# Substitutions in an antibody Fv against Providencia ImpC

The target was protein ImpC from Providencia: MPRIEILFDKESKQKPSDKTRNALQEQIIKKIGDRFGPLSLRVAMSSSQSVTISGTKTDDEKEEIGQLLEEIWQDDSWVPA

The starting Fv, numbered sequentially along each chain: VH: QVQLVQSGAEVKKPGASVKVSCKAFGYTSILAITHWVRQAPGQGLEWVGWIWPVFNSTNYAQKFQGRVTMTRDTSISTAYMELSRLRSDDTAVYYCARGPPWLISRIIWGQGTMVTVSS VL: DIQMTQSPSSVSASVGDRVTIACRASESISNELNWYQQRPGKAPQLLIYAASNLKSGVPSRFSGSGSGTDFTLTINSLQPEDFATYYCQQDDSLPYTFGGGTKLEIK

Backbone model:
């Protein structure tokens, strides 16, 4: 089962709002969950910045999930005002 | 194919600063990290730090903390490393390397920039 | 910082030989160990990641093994183009660190 973990640095001046983090989580479930089925997903604040993709069967699957994350970051239509 | 092209060789005096650029040609992930690694003549590789452009986040090896600044200009797909208060033991080839943190097999390297610090 | 100790520092070998290079971490890095090849005047090139995974396009004569603190790069049938310096590198924790390198000279 794929796991996606996105941790935002709570000390960053560019840290996202709670609203933005919730929208991101919803977008990941929608775009990636529909293609890969059940996901383990954590989007949270932490002491450091990280993005982790694990629990995939192959590097090709990991790359595909990474590309979908990229599309989510490039598409600003879901970002709250 | 993706390429990283670095700025040209620099000759500097002790106490000066140098700013090296690393421009990405072709598509690279916007979630990728740009690393900087240096190599003194005849010596091994040494990690200087990284910049994570999408998050505007940086991390520097302790020996460079306070002398190095990594920045980016996303509009031209370019990362920068600036090293200040140069000394002779900063003479090295400076490489940039870029890829997503979850898939190291996609890492790509620039050609290197020779920085020579001499009086 | 995690210190990476590489041995030997240099080796001379003939085409067709088997060469083994060792890398030791000062503390456990699980399998988070990469191997790089650097030819003279060129940037490093990734050969192996996560201790044992061969990067696409790398010849099958290269292999990696190990976990924890002790790691090995093996070249099974040395070719003239394998003349280079080899570095291990850990990406378990910041700052990332490299081994001192092993220079492979071909007779």

Every structure and outcome here reflects a computer prediction of the interface, not a lab measurement.

## Trial 1: heavy-chain W52Y + W102F

The affinity prediction for W52Y + W102F was a steep decline from the running best, at this point the starting design. Heavy-chain Trp52, in CDR-H2, had rested against target Gln49, Ser50 and Val51, while heavy-chain Trp102, in CDR-H3, had covered target Val51, Ile53, Lys62 and Gly66. The variant could not be placed reliably on the target. Smaller rings may have covered too little surface, although the pair could not show which substitution mattered more.

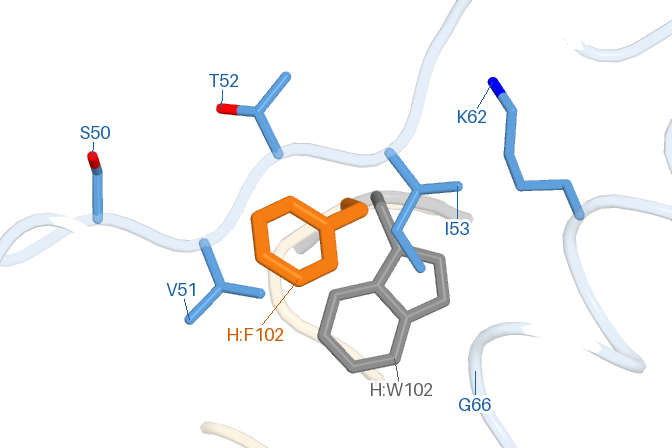
Heavy-chain W102F overlaid on the earlier pose near target Val51, Ile53, Lys62 and Gly66, with the old side chain gray, the new one orange and target residues blue. Each close-up shows one of several predicted models, with close polar atoms joined by dashes; a bond that most other predictions lack is treated as absent in the text.

## Trial 2: heavy-chain S29T + L31A

S29T + L31A yielded a binder predicted to grip the target far less firmly than the running best. In CDR-H1, Ser29 had hydrogen-bonded to target Glu70, and Leu31 had nestled against target Leu69 and Trp73. No dependable binding mode emerged afterward. Threonine kept a hydroxyl, whereas alanine removed most of a hydrophobic side chain, so lost packing was a plausible but unproven cause.

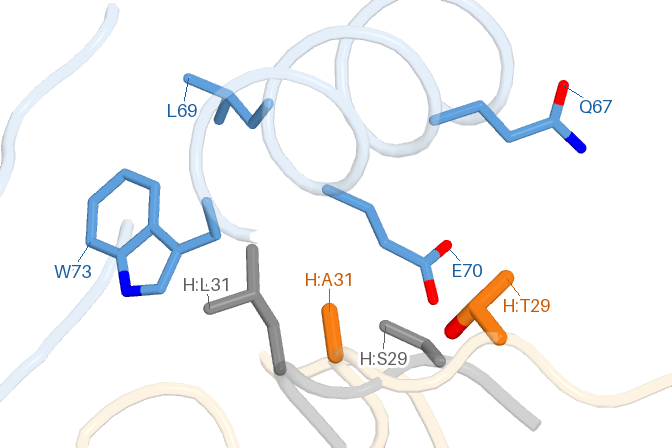
Heavy-chain S29T + L31A beside target Gln67, Leu69, Glu70 and Trp73.

## Trial 3: heavy-chain I30F + F55Q

I30F + F55Q rendered the binder much less potent in its modelled binding. Heavy-chain Ile30 had touched target Glu70, Trp73 and Gln74, with a backbone hydrogen bond to Glu70. Heavy-chain Phe55, in CDR-H2, had sat among target Phe8, Gln49, Val51 and Trp73. The new complex was too uncertain to interpret. A bulky ring might have crowded the target helix, or a polar amide might have been a poor partner for the target's aromatic residues.

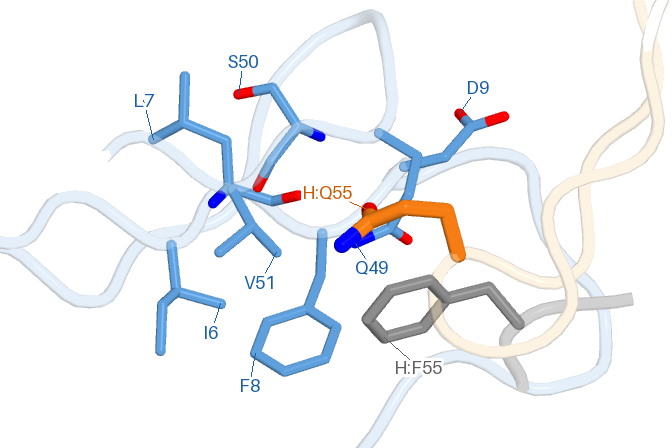
Heavy-chain F55Q superimposed on the earlier pose near target Phe8, Gln49, Ser50 and Val51.

## Trial 4: heavy-chain R106K

As far as predicted binding went, R106K was beneficial, and it was carried forward. Arginine at this CDR-H3 position had formed a salt bridge with target Glu63, and lysine preserved it. Elsewhere, heavy-chain Leu31 gained contact with target Glu70, while heavy-chain Tyr27 lost its hydrogen bond and packing there. Lysine's more compact charged group may have fitted better, but the contacts did not clearly explain the gain.

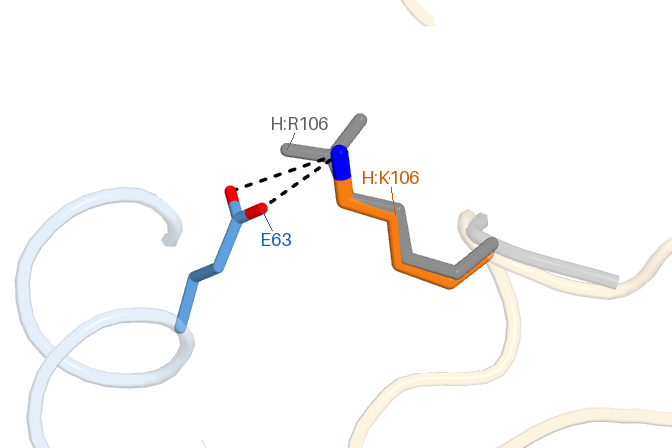
Heavy-chain R106K opposite target Glu63.

## Trial 5: heavy-chain L31R + F55Y

Introducing L31R + F55Y sharply lowered the computed affinity. Heavy-chain Leu31 had lain against target Leu69, Glu70 and Trp73, and heavy-chain Phe55 against the patch around target Phe8 and Trp73. The variant had no trustworthy placement. Despite the nearby glutamate, bringing a charge and a hydroxyl into largely nonpolar contacts may have been costly, since both groups give up water when buried.

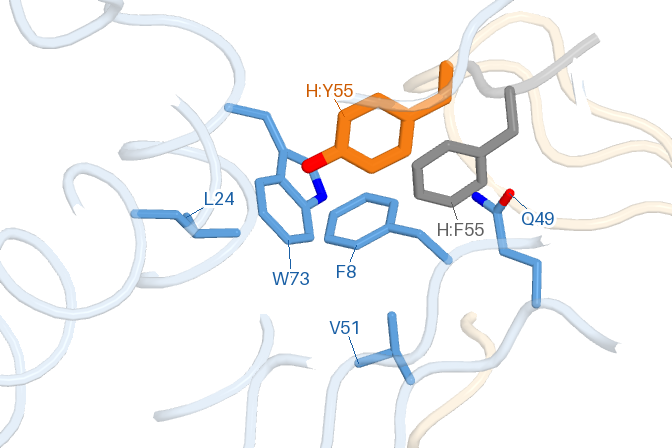
Heavy-chain F55Y among target Phe8, Leu24, Gln49, Val51 and Trp73.

## Trial 6: heavy-chain T34V + L103Q

With T34V + L103Q, the design ranked above the running best in predicted binding, and both substitutions were kept. Heavy-chain position 34 had no consistent target contact before or after. In CDR-H3, Leu103 had leaned on target Asp59 and Glu63, placing a greasy side chain on a charged surface. Glutamine retained those contacts, touched target Lys62, and hydrogen-bonded to both the side chain and backbone of target Asp59.

Nearby, heavy-chain Ser105 also gained a hydrogen bond to target Asp59, and heavy-chain Trp102 added contact with target Thr52 and a backbone hydrogen bond to target Lys62. Heavy-chain Phe55 lost contact with target Val51. A better polar match seemed the likely explanation, though this trial alone could not divide the credit.

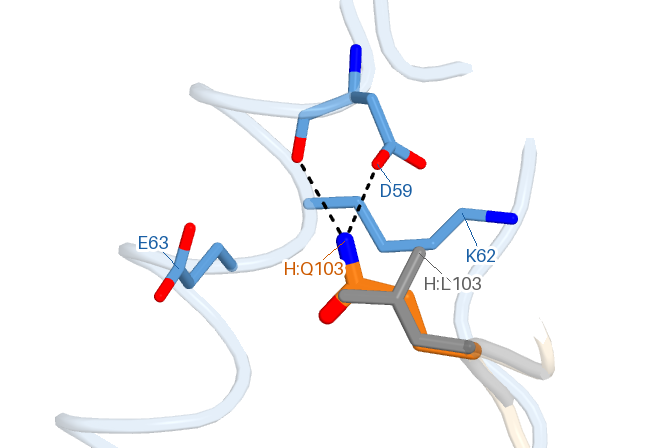
Heavy-chain L103Q with target Asp59, Lys62 and Glu63.

## Trial 7: heavy-chain S29G + V54A

The affinity prediction for S29G + V54A was an improvement over the running best, so both were carried forward. Heavy-chain Ser29 had hydrogen-bonded to target Glu70, which glycine only grazed. Heavy-chain Val54 had brushed target Gln14 and Trp73, and alanine made no lasting contact. These losses did not explain the improvement. Smaller residues might have let CDR-H1 or CDR-H2 settle with less strain.

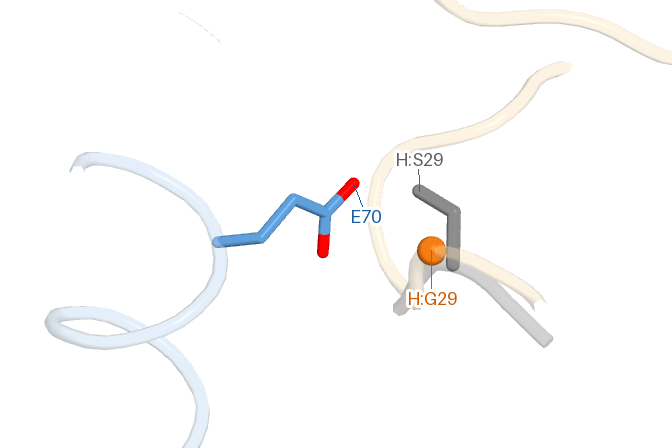
Heavy-chain S29G next to target Glu70.

## Trial 8: heavy-chain L31V + Q103D

L31V + Q103D yielded a binder expected to hold the target much less firmly than the running best. Heavy-chain Leu31 had engaged target Leu69, Glu70 and Trp73, and heavy-chain Gln103 had hydrogen-bonded to target Asp59. The variant's position on the target was unresolved. Valine may have lacked leucine's reach, and aspartate may have been repelled by target Asp59 and Glu63.

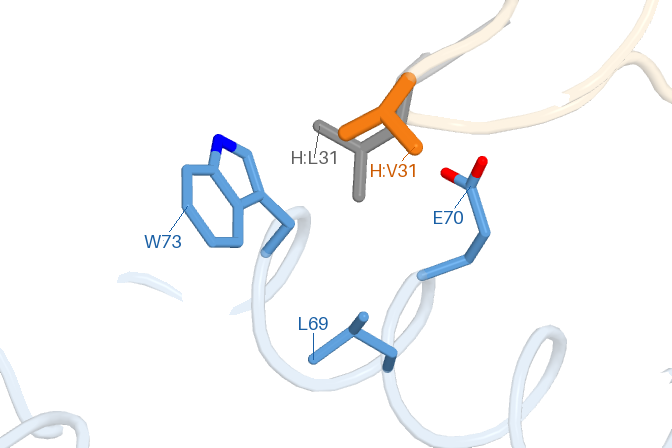
Heavy-chain L31V laid over the earlier pose beside target Leu69, Glu70 and Trp73.

## Trial 9: heavy-chain I30T + F55Q

I30T + F55Q made the Fv a far weaker binder in the prediction. Heavy-chain Ile30 had contacted target Trp73 and Gln74, and heavy-chain Phe55 had contacted target Phe8, Gln49 and Trp73. No credible arrangement was found for the variant. Both substitutions made partners of target Trp73 more polar, which probably suited its broad ring poorly.

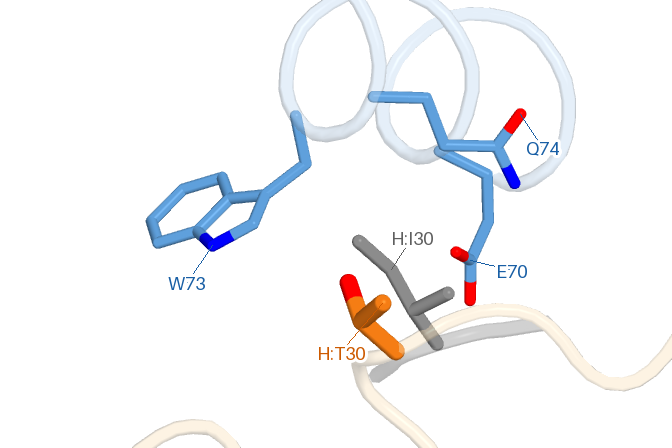
Heavy-chain I30T mapped onto the earlier pose near target Glu70, Trp73 and Gln74.

## Trial 10: heavy-chain G29N + W102Y

For modelled binding, G29N + W102Y was strongly detrimental. Heavy-chain Gly29 had only skimmed target Glu70, whereas heavy-chain Trp102 had spanned the target's strand at Val51, Thr52 and Ile53 and its helix at Lys62 and Gly66. The new contacts could not be assigned reliably. Tyrosine may have been too small to bridge both surfaces, or asparagine may have disturbed a loop shape that glycine allowed.

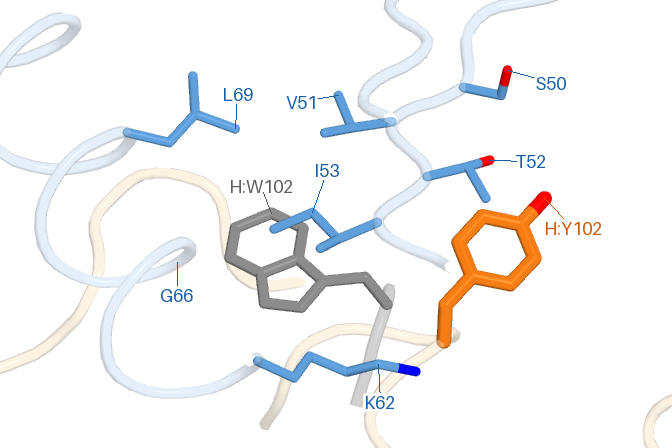
Heavy-chain W102Y overlaid on the earlier pose among target Val51, Thr52, Ile53, Lys62 and Gly66.

## Trial 11: heavy-chain W102F + Q103R

Introducing W102F + Q103R greatly reduced the predicted affinity. The pair removed both the heavy-chain indole spanning the target's strand and helix and the amide bonded to target Asp59, leaving no well-defined complex. Arginine might have paired with target Asp59 or Glu63, but it also brought bulk and positive charge near target Lys62. Every replacement of heavy-chain Trp102 so far had fared badly, though always alongside another substitution.

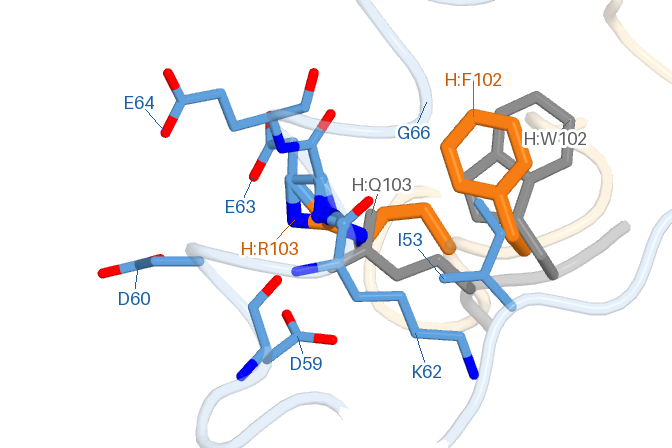
Heavy-chain W102F + Q103R near target Ile53, Asp59, Lys62, Glu63 and Gly66.

## Trial 12: heavy-chain F55I + light-chain Y49H

With heavy-chain F55I + light-chain Y49H, the design fell far below the running best in computed binding. Light-chain Tyr49, a framework residue, had made only glancing contact with target Asp59, while heavy-chain Phe55 had sat against target Phe8, Gln49 and Trp73. The variant could not be positioned with confidence. Since isoleucine is also hydrophobic, the result hinted that a flat ring mattered, although the histidine could have contributed.

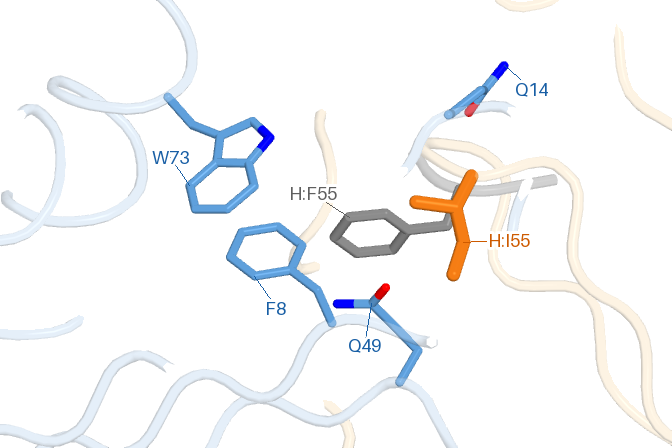
Heavy-chain F55I superimposed on the earlier pose with target Phe8, Gln14, Gln49 and Trp73.

## Trial 13: heavy-chain W52Y + K106R

The affinity prediction for W52Y + K106R was a large decline from the running best. Heavy-chain Tyr52 still lay against target Gln49 and Ser50, but traded tryptophan's packing against target Val51 for a hydrogen bond to its backbone. Heavy-chain Arg106 kept the salt bridge to target Glu63.

Some packing appeared elsewhere, but heavy-chain Gln103 lost its packing and side-chain hydrogen bond with target Asp59, and heavy-chain Trp102 lost target Thr52. The new contacts apparently could not offset a smaller ring combined with the reversal of trial 4.

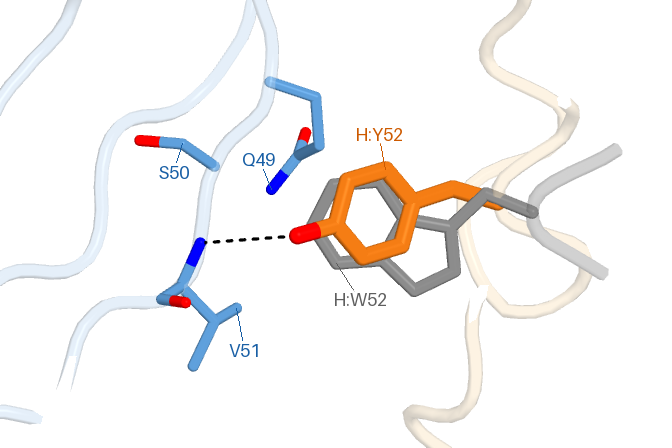
Heavy-chain W52Y alongside target Gln49, Ser50 and Val51.

## Trial 14: heavy-chain W52Y

W52Y alone yielded a binder modelled to grip far less firmly than the running best. Tyrosine only just reached target Gln49, Ser50 and Val51, where tryptophan had packed. New contacts from heavy-chain Phe55 to target Val51, heavy-chain Ser57 to target Gln49 and light-chain Tyr49 to target Asp59 did not compensate. This substitution was therefore enough for a large drop, probably because this stretch of the target favored the broader indole.

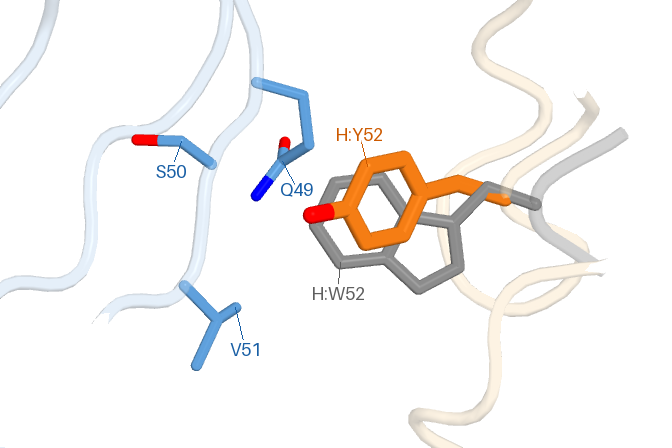
Heavy-chain W52Y facing target Gln49, Ser50 and Val51.

## Trial 15: heavy-chain I30V

I30V left the binder about equally potent in predicted binding, and it was not adopted. Like isoleucine, valine contacted target Trp73 and Gln74 and made the backbone hydrogen bond to target Glu70. Both side chains are hydrophobic and beta-branched, so isoleucine's extra carbon appeared dispensable.

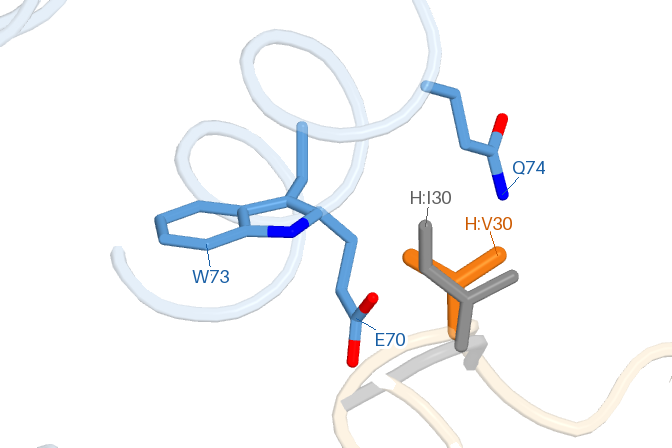
Heavy-chain I30V beside target Glu70, Trp73 and Gln74.

## Trial 16: heavy-chain A32V + F55E

As far as expected binding went, A32V + F55E was highly detrimental. Heavy-chain Ala32 had scarcely met target Glu70, while heavy-chain Phe55 had occupied the patch at target Phe8, Gln49 and Trp73. No convincing complex resulted. Burying a carboxylate among aromatic rings would probably have been costly, and valine might also have crowded CDR-H1.

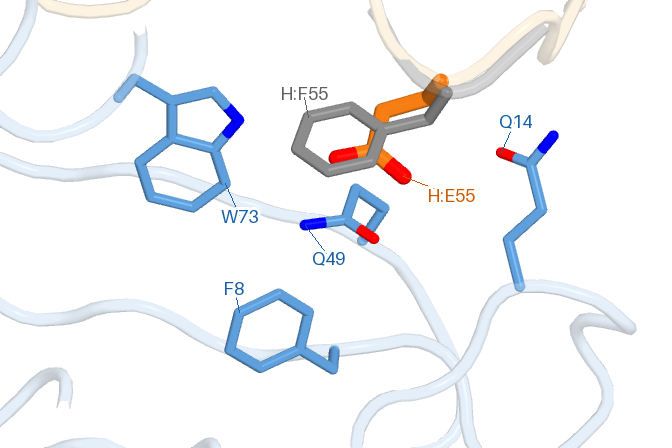
Heavy-chain F55E placed on the earlier pose near target Phe8, Gln14, Gln49 and Trp73.

## Trial 17: heavy-chain Q103L

Introducing Q103L lowered the predicted affinity, so glutamine stayed. Leucine still touched target Asp59, Lys62 and Glu63, but lost glutamine's hydrogen bonds to Asp59. Heavy-chain Ser105 also lost its bond to that residue, and heavy-chain Trp102 lost target Thr52, although light-chain Tyr49 gained packing and a hydrogen bond at target Asp59. This reversal isolated glutamine's benefit and suggested that its hydrogen bonding was responsible.

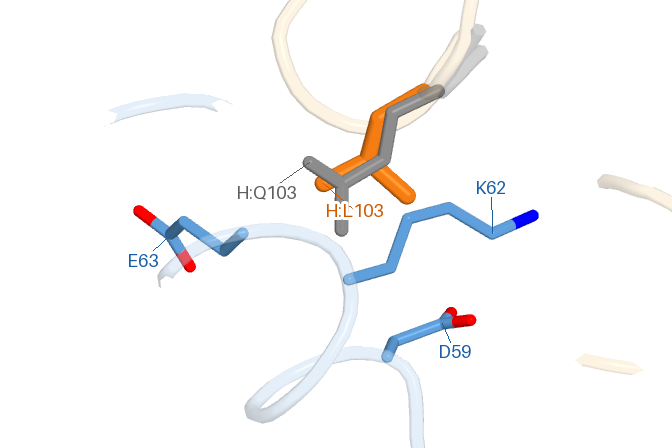
Heavy-chain Q103L against target Asp59, Lys62 and Glu63.

## The final design and what the predictions favored

The best design came from trial 7 and carried heavy-chain S29G + T34V + V54A + L103Q + R106K. Its predicted binding was far better than that of the starting design, and its interface was modelled with confidence.

Final sequence: VH: QVQLVQSGAEVKKPGASVKVSCKAFGYTGILAIVHWVRQAPGQGLEWVGWIWPAFNSTNYAQKFQGRVTMTRDTSISTAYMELSRLRSDDTAVYYCARGPPWQISKIIWGQGTMVTVSS VL: DIQMTQSPSSVSASVGDRVTIACRASESISNELNWYQQRPGKAPQLLIYAASNLKSGVPSRFSGSGSGTDFTLTINSLQPEDFATYYCQQDDSLPYTFGGGTKLEIK

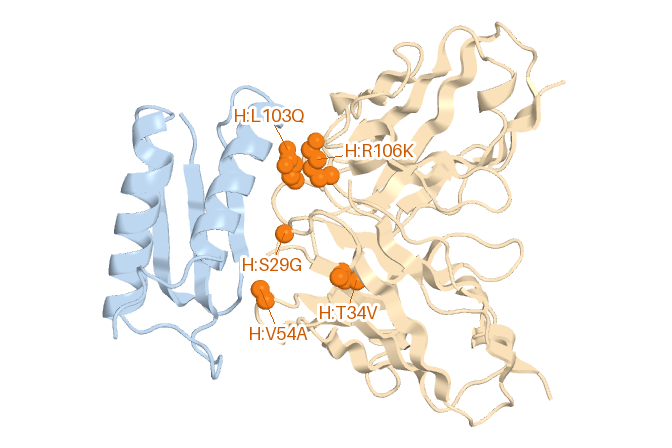
The whole final complex, with the target pale blue, the binder pale orange and side chains that differ from the start as orange spheres.

The predictions favored a heavy-chain interface built around large aromatic residues: Trp52 along target Gln49 to Val51, Phe55 against target Phe8 and Trp73, and Trp102 between the target's strand and helix. Aliphatic residues suited the helix around target Trp73, with isoleucine or valine at heavy-chain position 30 and leucine at 31. The evidence was direct for heavy-chain Trp52, whereas Leu31, Phe55 and Trp102 were only ever replaced in paired substitutions.

At the target's acidic patch, the predictions favored neutral hydrogen-bonding partners for Asp59, supplied by heavy-chain Gln103 and Ser105, and lysine over arginine at heavy-chain position 106 opposite target Glu63. Small residues at heavy-chain positions 29 and 54 were favored as a pair. The changes to avoid, by these predictions, were shrinking the tryptophans, shortening heavy-chain Leu31, removing the ring of heavy-chain Phe55, adding polar or charged groups around target Trp73, and replacing heavy-chain Gln103 with leucine or, less certainly, a charged residue.